Side-chain changes in a minibinder against a Chloroflexota chaperonin

The starting design was a 92-residue, four-helix minibinder modelled against a Chloroflexota chaperonin, possibly just one domain of it.

Target sequence: MAASIVLTSDSPLLDQLDFKPYRNIAIRLVKPFLPNEGDPQTMEVKTPWGALLIAKKGDMLLSEVDKPEDMWPIDPEIFDKTYILIEPGVCMKRAVTMLVPMVNVTNGNEDEIVTVETLEGPENVRAGDFYLAKGIRGEIWAYPNEKVKLIMKPVD

Starting binder: SDEERRERRIEIRAKLMRRYLESQRERIEEAKGLSDEEAEAEIDRLVENYREYVEENLDVSLGNGALSLEDSREFFEDQGYGDEFYEEVVEQ

The predicted pose of the binder on its target:
């Protein structure tokens, strides 16, 4: 299908959209990597996304609740800035994302294709399946409705 | 085309991973006991492994597939790299 609307970070239409803040309420497991003095002080970690990273002593090891063995390391200072500990071993993200239903771009037409010019290039999406997201630097991308349903809550 | 958009995303993701791994060179050298030349080869290998993973798993149809842009942004954010990092790589 051909796109009928093309959005860029400079599109004037963006100023007319009622972006709302949403917070990510998904919880994650976390534990520090604290090897004993006689053991290796680093560890190679095969992350769930295919990257092989090096964890060092003091890094935080995060995982999804349903896949606790599939971990990724986060520098502890970065973890403190980006996550909140809810209880021992459990965290969630601090950041909010500005979202608006993509159908607001198409005036309610769910089947209309919108082209969103993202940081990775153009992405063609059916309006009924996505939110439009906006970053703090004005960048835009398409945010799946199913992810919003599962893990995003509006902020009052 | 979908093929052209897919290849572009794979290339961008590989550049992002290389840039990140280069920023981690000292950590990689220390952890594995590598010289500068050996570390460069190791980074090449890690980037290629990541590229292959993205090639096998990236789904660009309708934006709802695995390894979405949102997934990639979240991954690099956890490594301390926000949207500025994307802009630097894309403009480079």
């Amino acid at each position: 299908m051909a796109a009928s609307i093309v959005l860029t970070s400079d599109s004037p239409l963006l100023d007319q959209l009622d972006f709302k803040p949403y917070r990510n309420i998904a919880i994650r497991l976390v534990k520090p990597f604290l090897p004993n003095e006689g053991d290796p002080q680093t560890m190679e970690v095969k992350t769930p996304w295919g990257a092989l990273l090096i964890a060092k002593k003091g890094d935080m090891l995060l995982s999804e609740v349903d896949k606790p063995e599939d971990m990724w390391p986060i520098d502890p200072e970065i973890f403190d800035k980006t996550y909140i500990l809810i209880e021992p071993g459990v965290c969630m993200k601090r950041a909010v994302t500005m979202l608006v239903p993509m159908v607001n771009v198409t005036n309610g037409n769910e089947d209309e294709i919108v082209t969103v010019e993202t940081l990775e290039g153009p992405e063609n999406v059916r309006a009924g399946d996505f939110y439009l997201a906006k970053g703090i630097r004005g960048e835009i991308w398409a945010y799946p409705n199913e992810k919003v349903k599962l893990i995003m809550k509006p902020v009052d | 085309s979908d093929e052209e958009r897919r290849e572009r995303r794979i290339e961008i993701r590989a550049k992002l991973m290389r840039r990140y791994l280069e920023s981690q060179r000292e950590r990689i050298e220390e952890a594995k006991g590598l010289s500068d030349e050996e570390a460069e080869a190791e980074i090449d290998r890690l980037v290629e492994n990541y590229r292959e993973y993205v090639e096998e798993n990236l789904d660009v149809s309708l934006g709802n597939g695995a390894l979405s842009l949102e997934d990639s942004r979240e991954f690099f954010e956890d490594q301390g790299y926000g949207d500025e990092f994307y802009e630097e790589v894309v403009e480079q």

Helix 1 ran from the target's E120 loop to the strand carrying target A51 to I54, which helix 2 also touched. Helix 3 paired charges with target R28, K93, E139 and K147, while helix 4 lay against target L119 and R137. Residues belong to the binder unless labelled as the target's. All structures and binding changes here were computed, and none was confirmed by measurement.

Round 1. With I28N, R73Y and D78R applied, predicted binding fell sharply. Position 28 still only grazed target I54, while Y73 kept contact with target W141 but lost the salt bridge to target E139. D78 had paired with target K93 and hydrogen-bonded to target Y83, and arginine did neither. The binder shifted, plausibly because both charge pairs were gone.

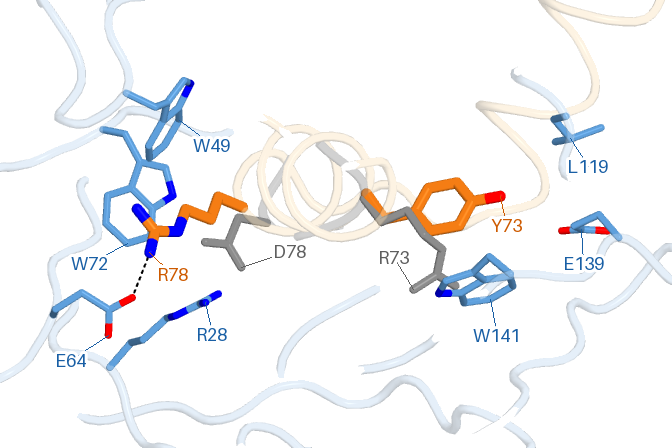
D78R and R73Y near target W72, E139 and W141, with the old binder laid onto the new pose (old side chains gray, new ones orange, target residues blue). Each close-up shows one of several predicted models, with close polar atoms joined by dashes; a bond that most other predictions lack is treated as absent in the text.

Round 2. Against the starting design, still the current lead, I12K and K32H greatly lowered predicted affinity. I12 had rested on target E120, and K32 had paired with target E44. The variant could not be placed reliably, so the cause was uncertain, though a mostly neutral histidine would replace lysine's charge poorly.

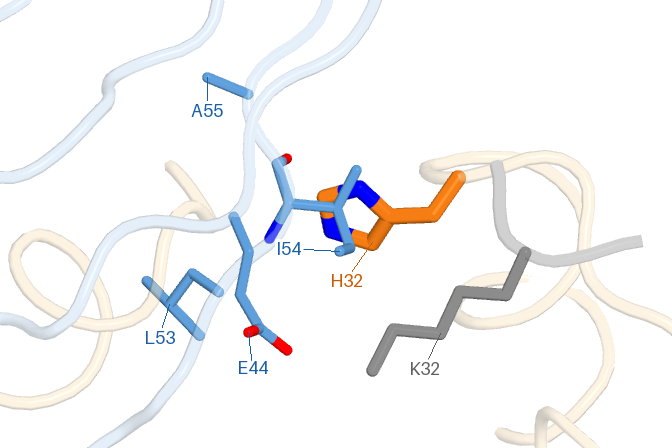
K32H near target E44 and I54, with the variant laid onto the earlier pose.

Round 3. Modelled binding after S72Y was far worse than the lead's. The serine had only brushed target E120, and tyrosine found no lasting partner. The binder moved, taking F75 off target A51 and D83 off target L119, which suggested too little room for a ring on this part of helix 3.

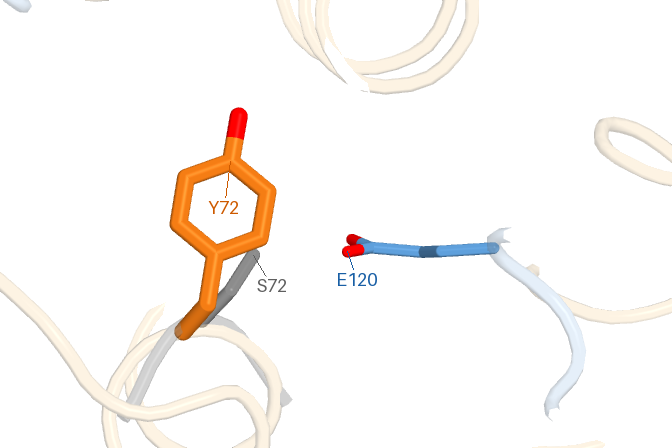
S72Y beside target E120.

Round 4. R9H with R73F was a probable impairment. H9 hydrogen-bonded to target E120 but gave up the salt bridge to target E123, and F73 held neither target E139 nor W141. In the shifted pose, I12 and R13 also stopped packing on target E120. Either lost arginine could have mattered on this acidic surface.

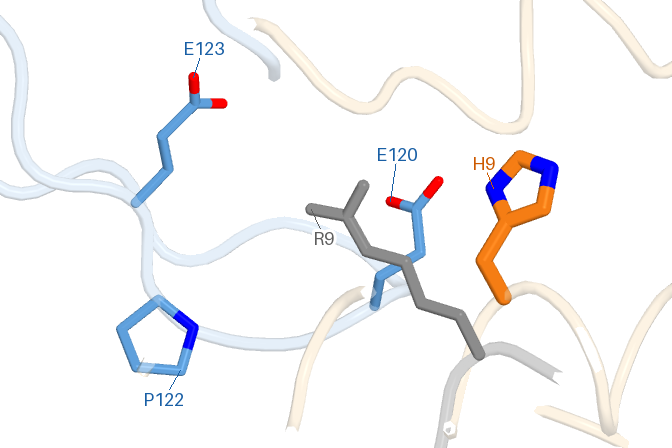
R9H with target E120, P122 and E123.

Round 5. When L62S was applied, expected binding dropped steeply. This loop leucine had only skimmed target N124, V125 and F130, yet the variant had no dependable pose. Such light contacts did not explain the loss, though leucine may have supported the loop's shape.

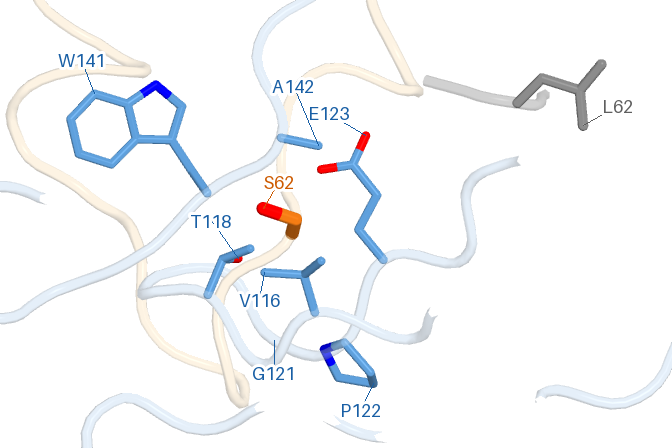
L62S near target T118, P122 and W141, with the variant laid onto the earlier pose.

Round 6. Relative to the lead, S72R cut predicted affinity heavily. Arginine might have seemed a natural partner for target E120, which the serine grazed, but no convincing complex emerged. Taken with S72Y, this pointed to size as the constraint.

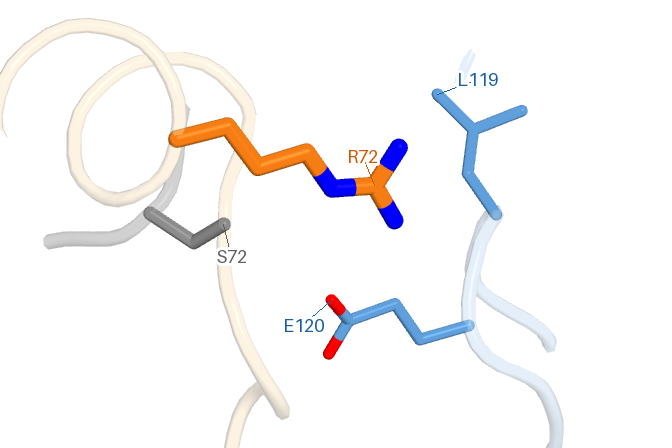
S72R near target L119 and E120, with the variant laid onto the earlier pose.

Round 7. Computed binding after E70A, R73N and E77D fell far below the lead's, and the placement was uncertain. The original helix 3 residues had paired with target K147, E139 and K93, respectively. Removing two charges and shortening the third probably disrupted that network, though their effects could not be separated.

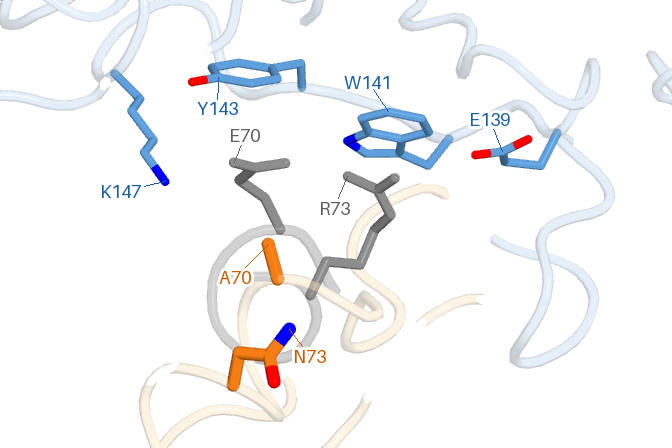
E70A and R73N near target E139, W141 and K147, with the variant laid onto the earlier pose.

Round 8. R27F with D78Y was a probable large setback, with no trustworthy pose. R27 had bonded to the backbone of target I54 and paired with target D59, while D78 had engaged target W72, Y83 and K93. Uncharged rings could not reproduce those salt bridges, a plausible reason for the loss.

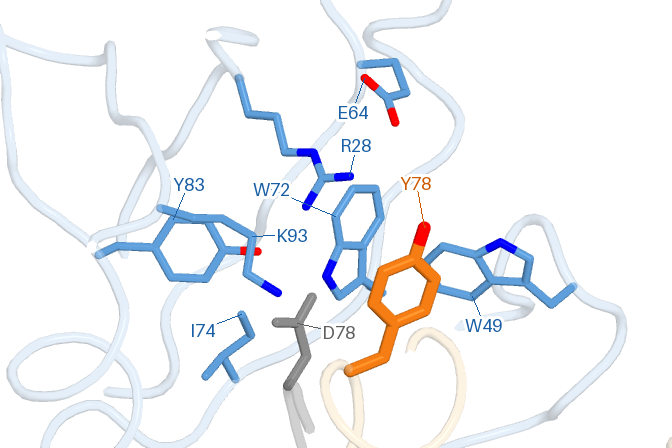
D78Y near target W72, Y83 and K93, with the variant laid onto the earlier pose.

Round 9. With E42R, R73Y and F75W in place, predicted binding went down sharply, and the model found no reliable fit. E42 had sat near the like charge of target E44, so reversing it looked reasonable. Any benefit may have been outweighed by losing R73's charge or enlarging F75 against target W49, A51 and L53.

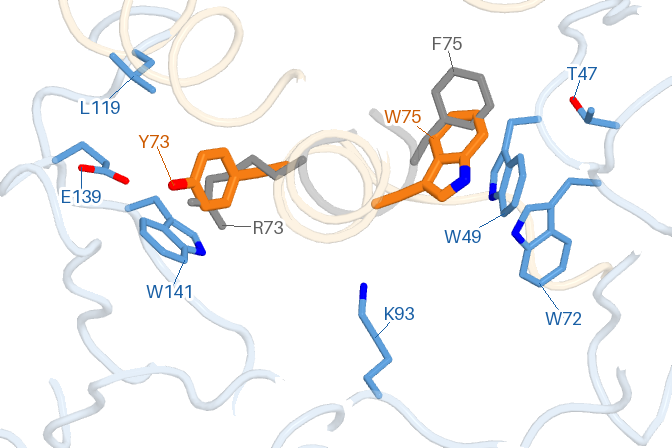
F75W and R73Y near target W49, E139 and W141, with the variant laid onto the earlier pose.

Round 10. Compared with the lead, Y86H lowered modelled affinity. The helix 4 tyrosine had packed on target L119 and E120, whereas histidine lay against target R137 and E139. The pose changed and helix 1 lost contacts with target E120 and E123, suggesting that the larger ring helped seat the binder on this loop.

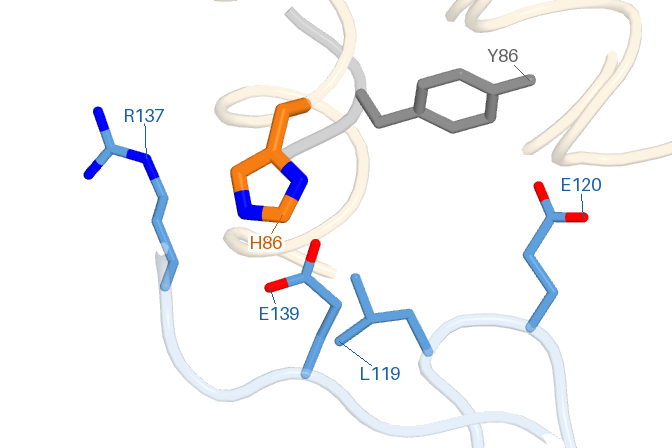
Y86H with target L119, E120, R137 and E139.

Round 11. Expected binding after R13L, Y50W and F75W was much poorer than the lead's. L13 lost the salt bridge to target E120. Both tryptophans packed on target W49, but the binder shifted and E77 parted from target K93. The extra aromatic surface apparently did not make up for the lost charge pairs.

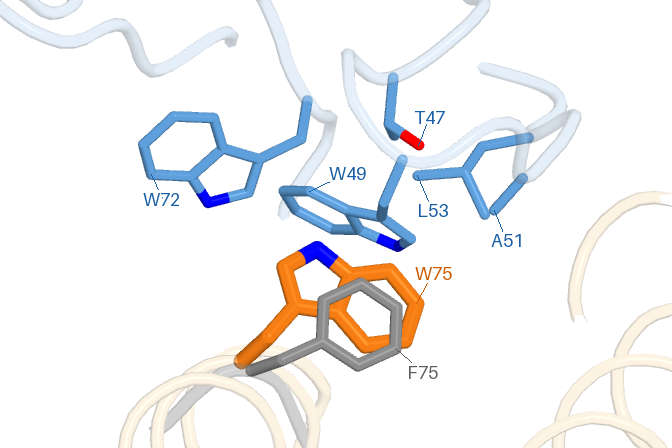
F75W among target W49, L53 and W72.

Round 12. L21Y with E74D was a probable improvement and became the current lead. Where the helix 1 leucine had hardly reached the target, tyrosine hydrogen-bonded to the backbone of target L52. The shorter D74 kept both salt bridges to target R28 and K93. Elsewhere, D78 also paired with target R28, and I28 settled on target I54. Either substitution could have driven the gain.

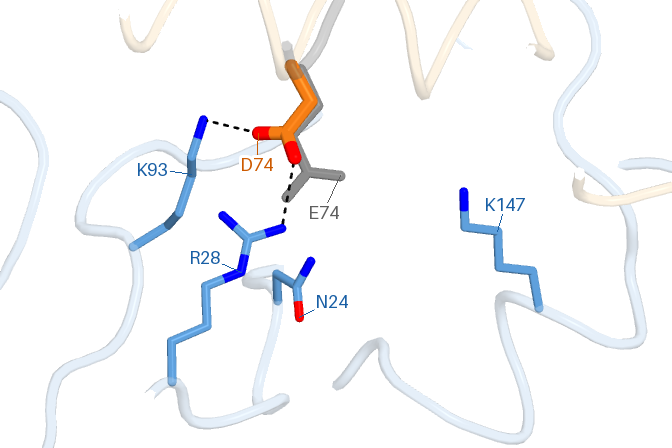
E74D with target R28 and K93.

Round 13. When R13P and E70R were added to the new lead, predicted binding plunged. P13 lost the pairing with target E120, and proline may also have distorted helix 1. R70 touched target W141 but lost the hydrogen bond to it and the packing on target Y143 and K147. A positive charge probably suited the area around that lysine poorly.

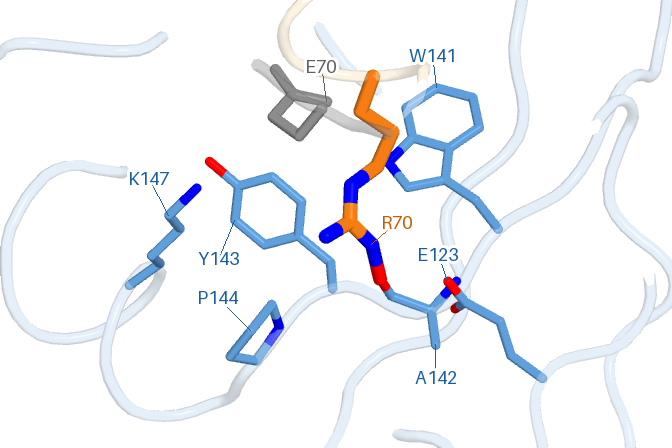
E70R near target W141, Y143 and K147.

Round 14. With the round 12 design as baseline, F85Q raised predicted affinity and was carried forward. Neither side chain at this helix 4 position made steady contact with the target. A backbone hydrogen bond appeared between G63 and target N124, so the effect was presumably indirect.

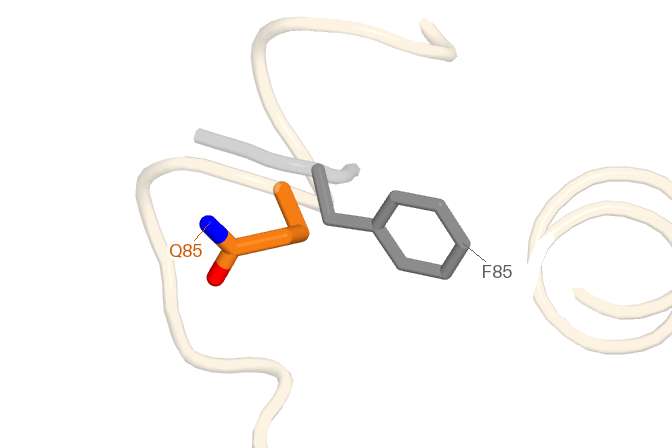
F85Q, with no target residue close enough to be drawn.

Round 15. Modelled binding after R5Y, E70D and D71S was better than the lead's, and all three were kept. Y5 retained the packing on target P122 and added hydrogen bonds to the backbone of target P122 and N124. D70 traded a hydrogen bond to target W141 for one to target Y143, and paired with target K147. D71 had only grazed that lysine, while S71 packed on target W49 and W72. The pose shifted and R8 paired with target E117, leaving the credit impossible to assign.

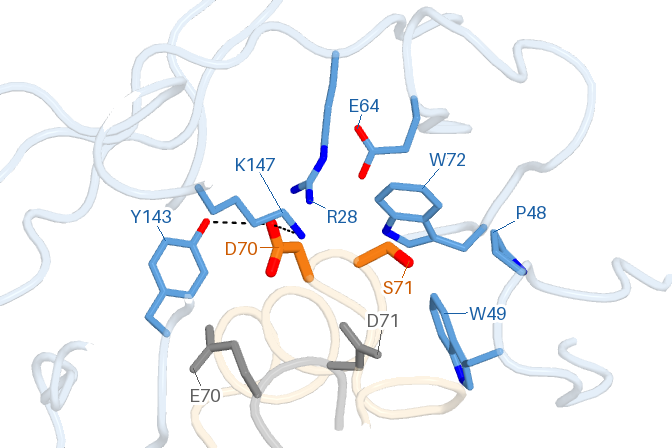
E70D and D71S near target W49, W72, Y143 and K147, with the old binder laid onto the new pose.

Round 16. R9I with F76N was a probable step down and was not kept. I9 still packed on target P122 but lost the bond to its backbone and the salt bridge to target E123. N76 replaced packing on target E120 with a hydrogen bond, and D74's pairing with target K93 disappeared. As in round 4, losing R9 was a plausible but unisolated cause.

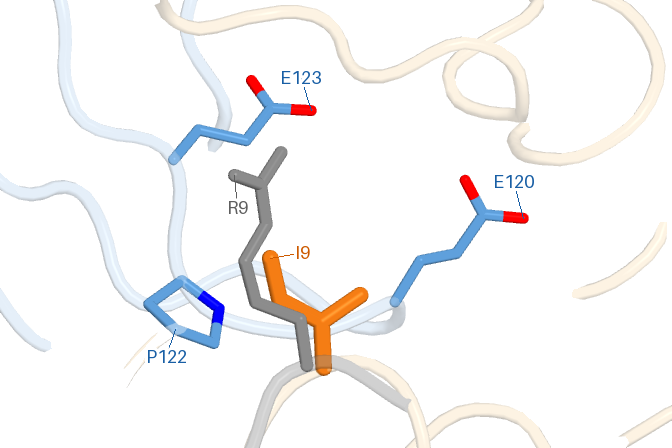
R9I with target E120, P122 and E123.

The best design came from round 15 and carried R5Y, L21Y, E70D, D71S, E74D and F85Q. Its interface was modelled with confidence, and its predicted binding was far better than the starting design's.

Final binder: SDEEYRERRIEIRAKLMRRYYESQRERIEEAKGLSDEEAEAEIDRLVENYREYVEENLDVSLGNGALSLDSSRDFFEDQGYGDEQYEEVVEQ

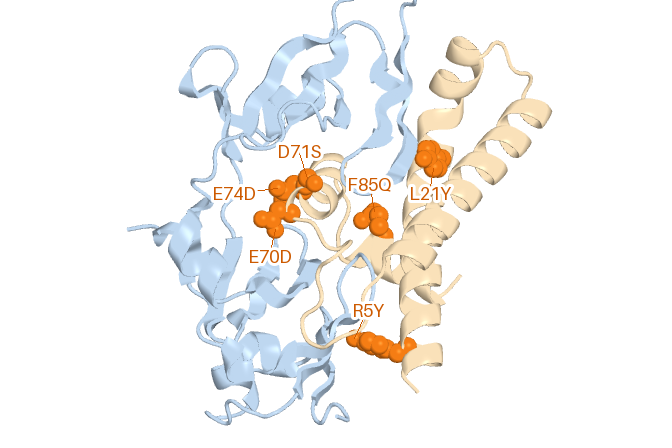
The final complex, with the target pale blue, the binder pale orange and the substituted side chains as orange spheres.

For this target, the predictions favored arginines at 9 and 13 facing target E123 and E120, and tyrosines at 5 and 21 bonding to the target's backbone. On helix 3, they favored acids at 70, 74 and 77 for target K147, R28 and K93, with D78 bonding to target Y83 and R73 resting on target W141. The best design also used S71 and F75 against target W49 and W72, and R27 and K32 against target D59 and E44. Most of these preferences came from combined substitutions and remained tentative.

The single substitutions gave clearer guidance, favoring a small residue at 72, leucine at 62, tyrosine at 86 and glutamine over phenylalanine at 85. The predictions argued against bulk at 72 and, less directly, against tryptophan at 75, proline within helix 1, and removing or reversing the charges that paired with the target along helices 1 and 3.